Biochemist: The target is crustacean eukaryotic elongation factor 2 kinase-like isoform X1.

Target sequence: MTYAAEAGDRAAMIFLAKVYDTGLNLGTRVRSWTEAVRLYSKAVAALTEMDDDGHFDGTMDDPQYQLIARQAEMYRDGGFGLEINYVKAAELFSTAADDAMESMKGRIASKYYELAEEMSALAEEA

Starting minibinder: STPEEEYHEEMIKIFAEVIDVLAQALGAKLAASDSEEEKRRLRADYGGQMATAWRNMQGHKRALQ

Predicted structure:
């Protein structure tokens, strides 16, 4: 009972984002990466405000860099209503890398920086 | 509307959708189970999550009044 009871608004955003992202438990809903990126982005914005207030939990189940990188992957791949957007993917991978560095995850950050460069190259060719 | 009011209105919609998803997932899991013990655990778990989502949703509604 953790996501809605203990984390509140952010947990609800992430829960619903994952439903639209993965297509699990959709019921009559249609899988929508447009909805997923909207909700992931909202969840990131919510925690960013919390971190500015001096609160940080490095053991959080859904760290910021994970949510940011997932959005980047969705813009990279496209599908389920979301158009490919390499410019947006590059920006998001770079942001995820910066956040991963802040969380002392150098290997993850290096991967995201490389992905950001790859997306930038693709965006220039488009 | 103010940005604060728009935030609360959006969160009400999000929590309502969370409740709907939880209810649908519970229904599917109950239909797939033959164990009364498992069904009892599922109802308690999902019911608790739904009650919490409901309470959070009411909090946002009160913030708009």
């Amino acid at each position: 009972m953790t996501y809605a009871a203990e984390a509140g608004d952010r947990a609800a955003m992430i829960f619903l984002a994952k439903v639209y992202d993965t297509g699990l438990n959709l019921g009559t809903r249609v899988r929508s990466w447009t909805e997923a990126v909207r909700l992931y982005s909202k969840a990131v914005a919510a925690l960013t405000e919390m971190d500015d207030d001096g609160h940080f939990d490095g053991t959080m189940d859904d760290p910021q860099y994970q949510l940011i990188a997932r959005q980047a992957e969705m813009y990279r791949d496209g599908g389920f209503g979301l158009e490919i957007n390499y410019v947006k993917a590059a920006e998001l991978f770079s942001t995820a890398a910066d956040d991963a560095m802040e969380s002392m995850k150098g290997r993850i950050a290096s991967k995201y920086y490389e992905l950001a460069e790859e997306m930038s190259a693709l965006a220039e060719e488009a | 509307s103010t940005p604060e009011e728009e935030y609360h209105e959006e969160m009400i919609k999000i929590f309502a959708e969370v409740i709907d998803v939880l209810a649908q997932a519970l229904g599917a899991k109950l239909a797939a189970s033959d164990s009364e013990e498992e069904k009892r655990r599922l109802r308690a778990d999902y019911g608790g999550q739904m009650a919490t989502a409901w309470r959070n949703m009411q909090g946002h509604k009160r913030a708009l009044q």

Structural biologist: All structures and binding changes here are computed predictions, not laboratory measurements.

Biochemist: How does predicted affinity change with Glu10→Lys in the binder?

Structural biologist: It falls sharply. Glu10, on the binder's first helix, forms a salt bridge with target Arg38 and rests against Lys42. Lysine loses that bridge and brings its positive charge near Lys42, probably replacing attraction with repulsion. The starting design remains the parent.

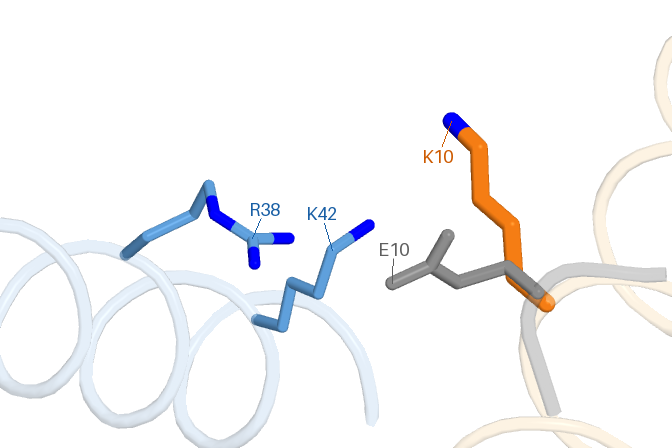
Glu10→Lys near target Arg38 and Lys42, with the old side chain gray, the new one orange and target residues blue. These views use one predicted model apiece and draw its polar contacts as dashes; a bond that most other predictions lack is treated as absent in the text.

Biochemist: Would Ile14→Leu tighten or loosen the grip on the target?

Structural biologist: Loosen it, the prediction says. Ile14, on the first helix, nestles against target Ala12, Leu39 and Lys42. Leucine keeps Leu39 but trades the others for Leu16. Both side chains are hydrophobic and equal in size, so the position of the branch seems to matter.

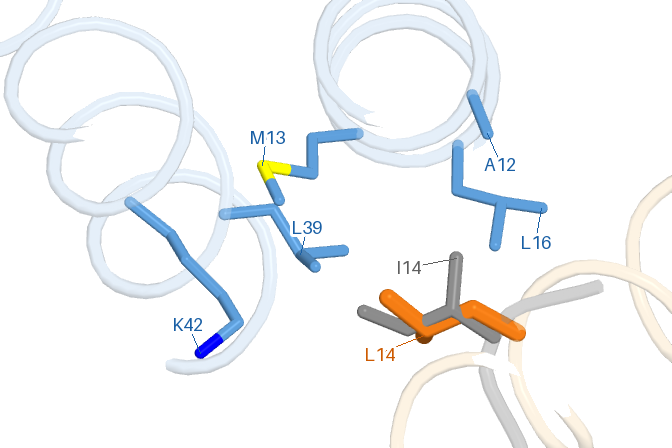
Ile14→Leu among target Ala12, Leu16, Leu39 and Lys42.

Biochemist: Does binding survive Phe15→Leu intact?

Structural biologist: No, it is predicted to weaken. The binder's Phe15 lies against target Asp9 and Ala12, whereas leucine reaches only Ala12. Binder Gln24 also loses its hydrogen bond to the backbone of target Gly27. The broad ring probably covers this surface better.

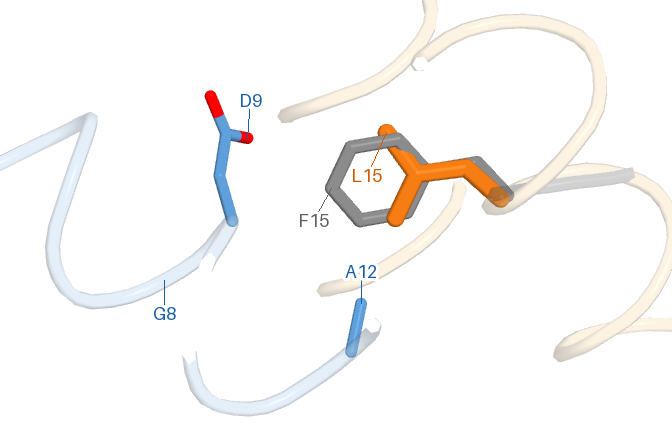
Phe15→Leu beside target Gly8, Asp9 and Ala12.

Biochemist: Should Asn56→Asp go into the affinity-maturation round?

Structural biologist: No, it severely undermines predicted binding. Asn56, on the second helix, only grazes target Gly8, yet the mutant cannot be placed reliably on the target. The new charge may be unwelcome, but so faint a contact doesn't explain the loss.

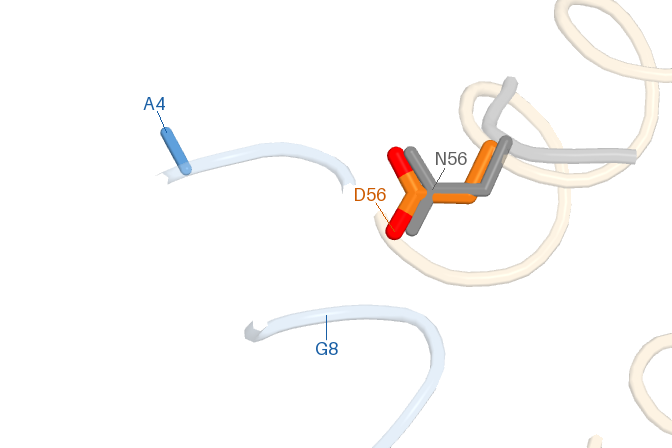
Asn56→Asp with target Ala4 and Gly8.

Biochemist: True or false: compared with the parent, Ile14→Glu changes binding very little.

Structural biologist: False; modelled binding deteriorates greatly. Isoleucine's fit against target Ala12, Leu39 and Lys42 gives way to an uncertain arrangement of the whole binder. Burying a carboxylate in this largely nonpolar spot is probably costly, even with a lysine nearby.

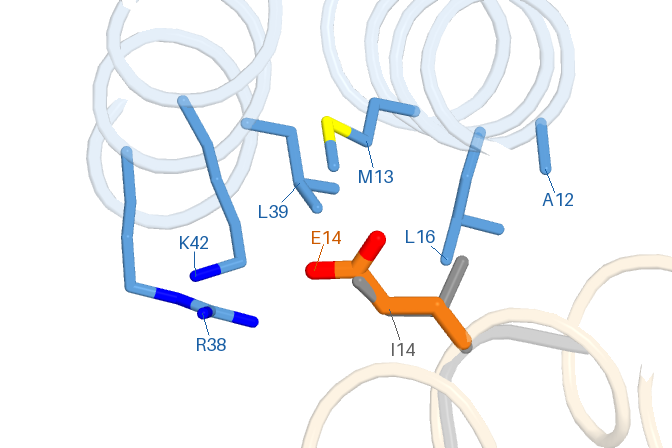
Ile14→Glu laid onto the parent's pose, among target Ala12, Leu16, Leu39 and Lys42.

Biochemist: What is the expected affinity change for Glu10→Tyr/Met11→Arg/Asp45→Pro?

Structural biologist: A decrease. In the parent, Glu10 engages target Arg38 and Lys42, Met11 lies against target Asp9 and Met13, and Asp45 has no regular partner on the target. The mutant sits differently, with none of its new residues holding a contact. Lost interactions could be responsible, as could proline straining the second helix, but their effects can't be separated.

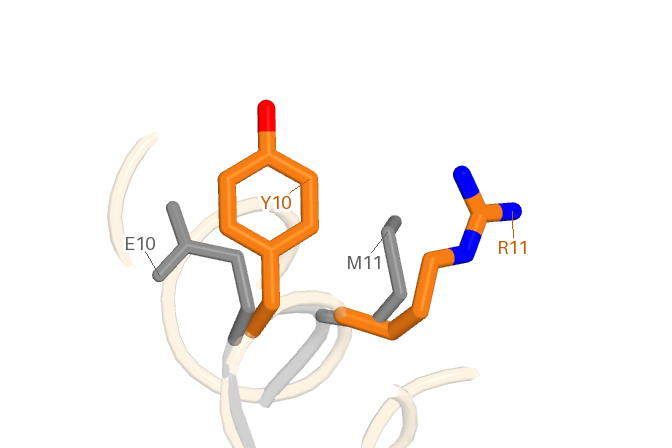
Met11→Arg and Glu10→Tyr, with the parent laid onto the new pose.

Biochemist: Describe what Val21→Met does to predicted affinity.

Structural biologist: It falls. Val21, on the first helix, touches the target's Phe15 and Val19. Methionine keeps both and reaches target Leu26 and Arg29, while more packing appears elsewhere. The contacts therefore don't explain the drop, though confining a long, flexible side chain may cost more than it returns.

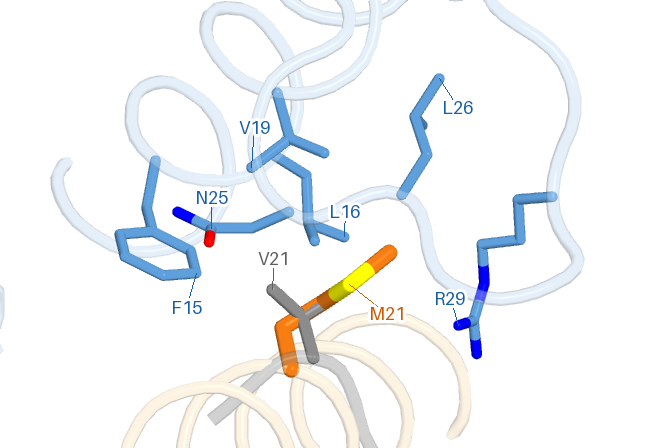
Val21→Met near target Phe15, Val19, Leu26 and Arg29.

Biochemist: Would Glu10→Pro make the grip tighter or looser?

Structural biologist: Looser, as modelled. Proline gives up glutamate's contacts with target Arg38 and Lys42, and binder Tyr7 slips off target Met13. It may also disturb the helix. Still, it does less harm than lysine, perhaps because it adds no repelling charge.

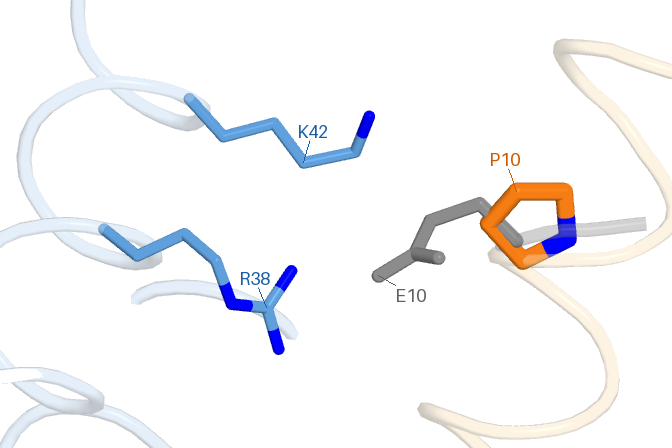
Glu10→Pro opposite target Arg38 and Lys42.

Biochemist: Does binding come through Met11→Ala intact?

Structural biologist: No, predicted binding weakens. Methionine's contacts with target Asp9 and Met13 vanish and the binder shifts, bringing its Glu4 against target Tyr3. Alanine seems too short to hold this part of the first helix in place.

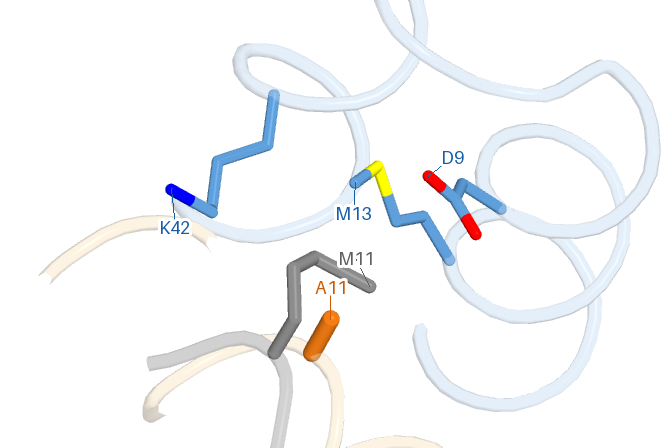
Met11→Ala with target Asp9, Met13 and Lys42.

Biochemist: Is Phe15→Ser one to take into affinity maturation?

Structural biologist: No, it is expected to damage binding badly. The ring that covers target Asp9 and Ala12 is gone, and no dependable placement emerges. Small, polar serine fares worse than leucine, suggesting that this position needs hydrophobic bulk.

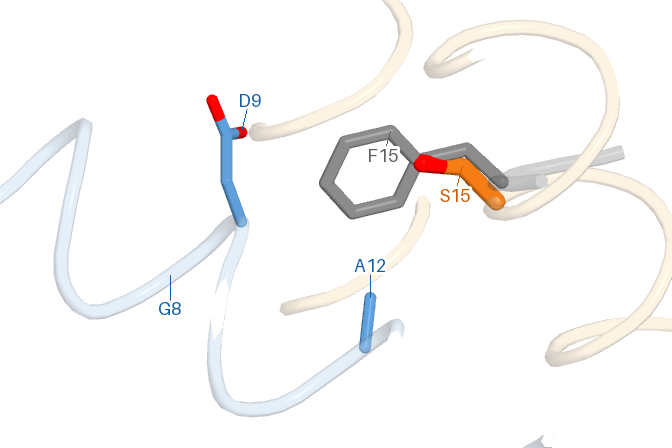
Phe15→Ser near target Gly8, Asp9 and Ala12.

Biochemist: True or false: Asp20→Glu makes little difference to binding.

Structural biologist: False; predicted binding improves. Either acid at this first-helix position lies against target Arg29 and forms a salt bridge with it. Elsewhere, binder Gln24 loses its hydrogen bond to the target's Gly27 backbone. The contacts offer no clear reason for the gain, though glutamate's extra reach may ease the bridge's geometry. This mutant becomes the parent.

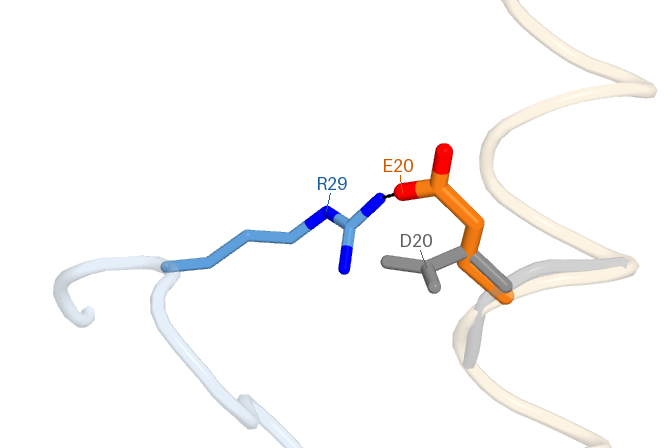
Asp20→Glu beside target Arg29.

Biochemist: What affinity change is expected from Arg40→Ala?

Structural biologist: An increase. Neither side chain at this second-helix position keeps in touch with the target, although binder Ile14 now meets target Leu16. The benefit is presumably indirect, perhaps through alanine's preference for helices or the removal of a positive charge. Ala40 joins Glu20 in the parent.

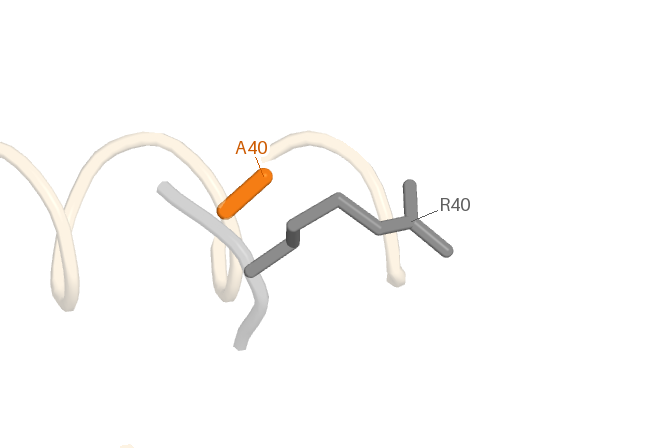
Arg40→Ala, with no target residue near enough to draw.

Biochemist: How does predicted affinity respond to Tyr7→Asn/Phe15→Arg/Thr52→Ala?

Structural biologist: It falls steeply. Tyr7 hydrogen-bonds to target Asp9 and leans on Met13, while asparagine bonds to target Lys42 instead. Arg15 retains the ring's contact with target Ala12, forms a salt bridge with Asp9 and hydrogen-bonds to the Gly8 backbone. Ala52 loses threonine's contact with target Tyr3, and binder Ile14 leaves target Leu16. The new polar bonds apparently cannot repay the lost packing, though no single edit can be blamed.

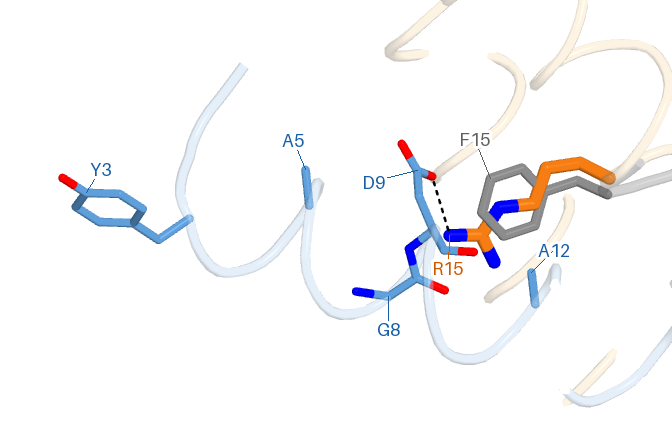
Phe15→Arg among target Tyr3, Gly8, Asp9 and Ala12.

Biochemist: Would Met11→Glu tighten or loosen the hold?

Structural biologist: Loosen it drastically, by prediction. Methionine sits against target Asp9 and Met13, but with glutamate the binder's position becomes uncertain. Like alanine, it removes a long nonpolar side chain, and it may also repel Asp9.

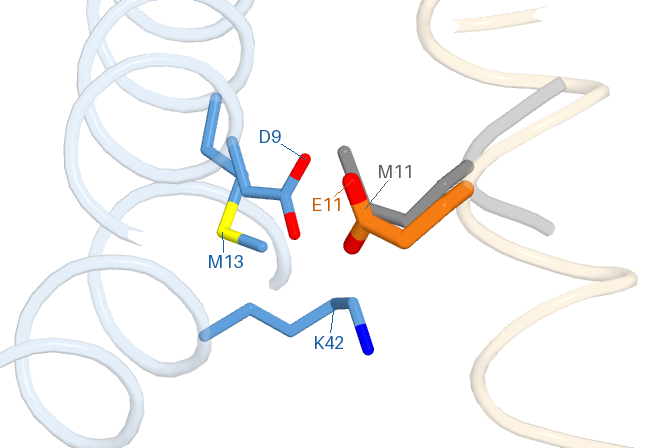
Met11→Glu near target Asp9, Met13 and Lys42.

Biochemist: Does binding survive Gln24→Glu/Thr52→Val/Ala63→Arg?

Structural biologist: Yes, and it is predicted to improve. Gln24 only brushes the target loop from Asn25 to Gly27, whereas glutamate forms a salt bridge with target Arg29. On the second helix, Arg63 pairs with target Glu6, where alanine has no lasting contact. Val52 gives up threonine's contact with target Tyr3, binder Val21 leaves target Val19, and binder Glu17 settles against target Tyr20. The new charge pairs plausibly help, but no edit is isolated. All three enter the parent.

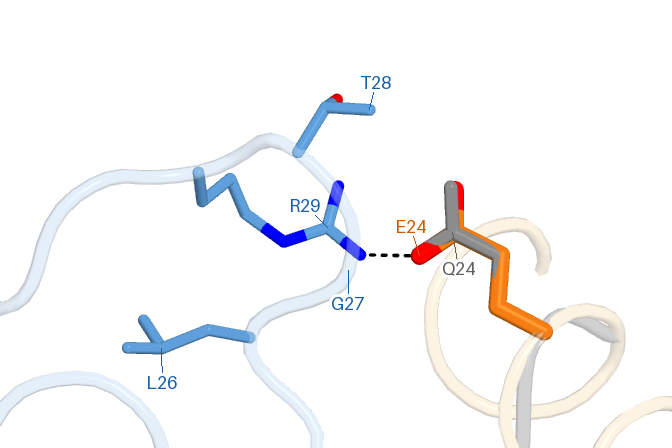
Gln24→Glu near target Leu26, Gly27 and Arg29, with the previous parent laid onto the new pose.

Biochemist: Should Glu17→Phe go into affinity maturation?

Structural biologist: No, it lowers computed affinity. Glu17, on the first helix, lies against target Leu16, Tyr20 and Arg29 and hydrogen-bonds to Tyr20. Phenylalanine keeps those neighbors but cannot make that bond, and binder Glu24 loses its bridge to Arg29. Extra packing elsewhere, including binder Phe15 against target Phe56, apparently doesn't compensate.

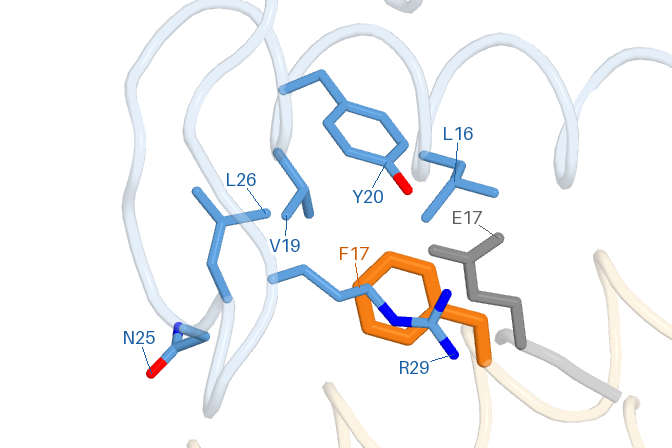
Glu17→Phe among target Leu16, Tyr20 and Arg29.

Biochemist: Which design comes out best overall?

Structural biologist: The one carrying Asp20→Glu/Gln24→Glu/Arg40→Ala/Thr52→Val/Ala63→Arg. Its interface is modelled with confidence, and its predicted binding is far better than the starting design's.

Its sequence: STPEEEYHEEMIKIFAEVIEVLAEALGAKLAASDSEEEKARLRADYGGQMAVAWRNMQGHKRRLQ

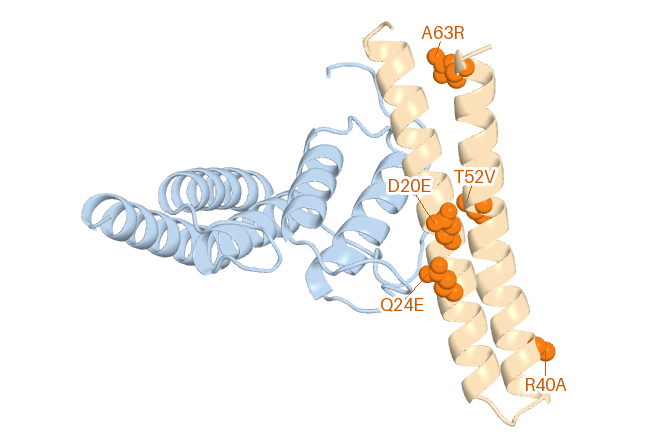
The whole final complex, with the target pale blue, the binder pale orange and side chains that differ from the start as orange spheres.

Biochemist: So what does this target want from a binder?

Structural biologist: The predictions favor a closely fitted hydrophobic stripe along the first helix. That means a long nonpolar Met11 against target Asp9 and Met13, a β-branched Ile14 against Ala12, Leu16 and Leu39, and an aromatic Phe15 over Asp9 and Ala12. Binder Val18, Val21 and Leu22 continue the stripe onto the target's Phe15, although only Val21 is probed, and there compact valine beats methionine.

Around the stripe, they favor matched polar partners: Glu10 for target Arg38, Glu17 for target Tyr20, and Glu20 for target Arg29. Glu24 also pairs with Arg29, Arg63 with target Glu6, and Tyr7 bonds to target Asp9, but the evidence for these comes from combined edits. On the second helix, Gln49 and Ala53 meet target Phe56 and His60 bonds to Asp9, all untested. Off the interface, alanine is preferred to arginine at position 40.

They disfavor lysine or proline at binder position 10, acids at 11, 14 or 56, smaller side chains at 11 or 15, leucine at 14 and phenylalanine at 17. Added contact alone is a poor guide, as shape and charge appear to matter more.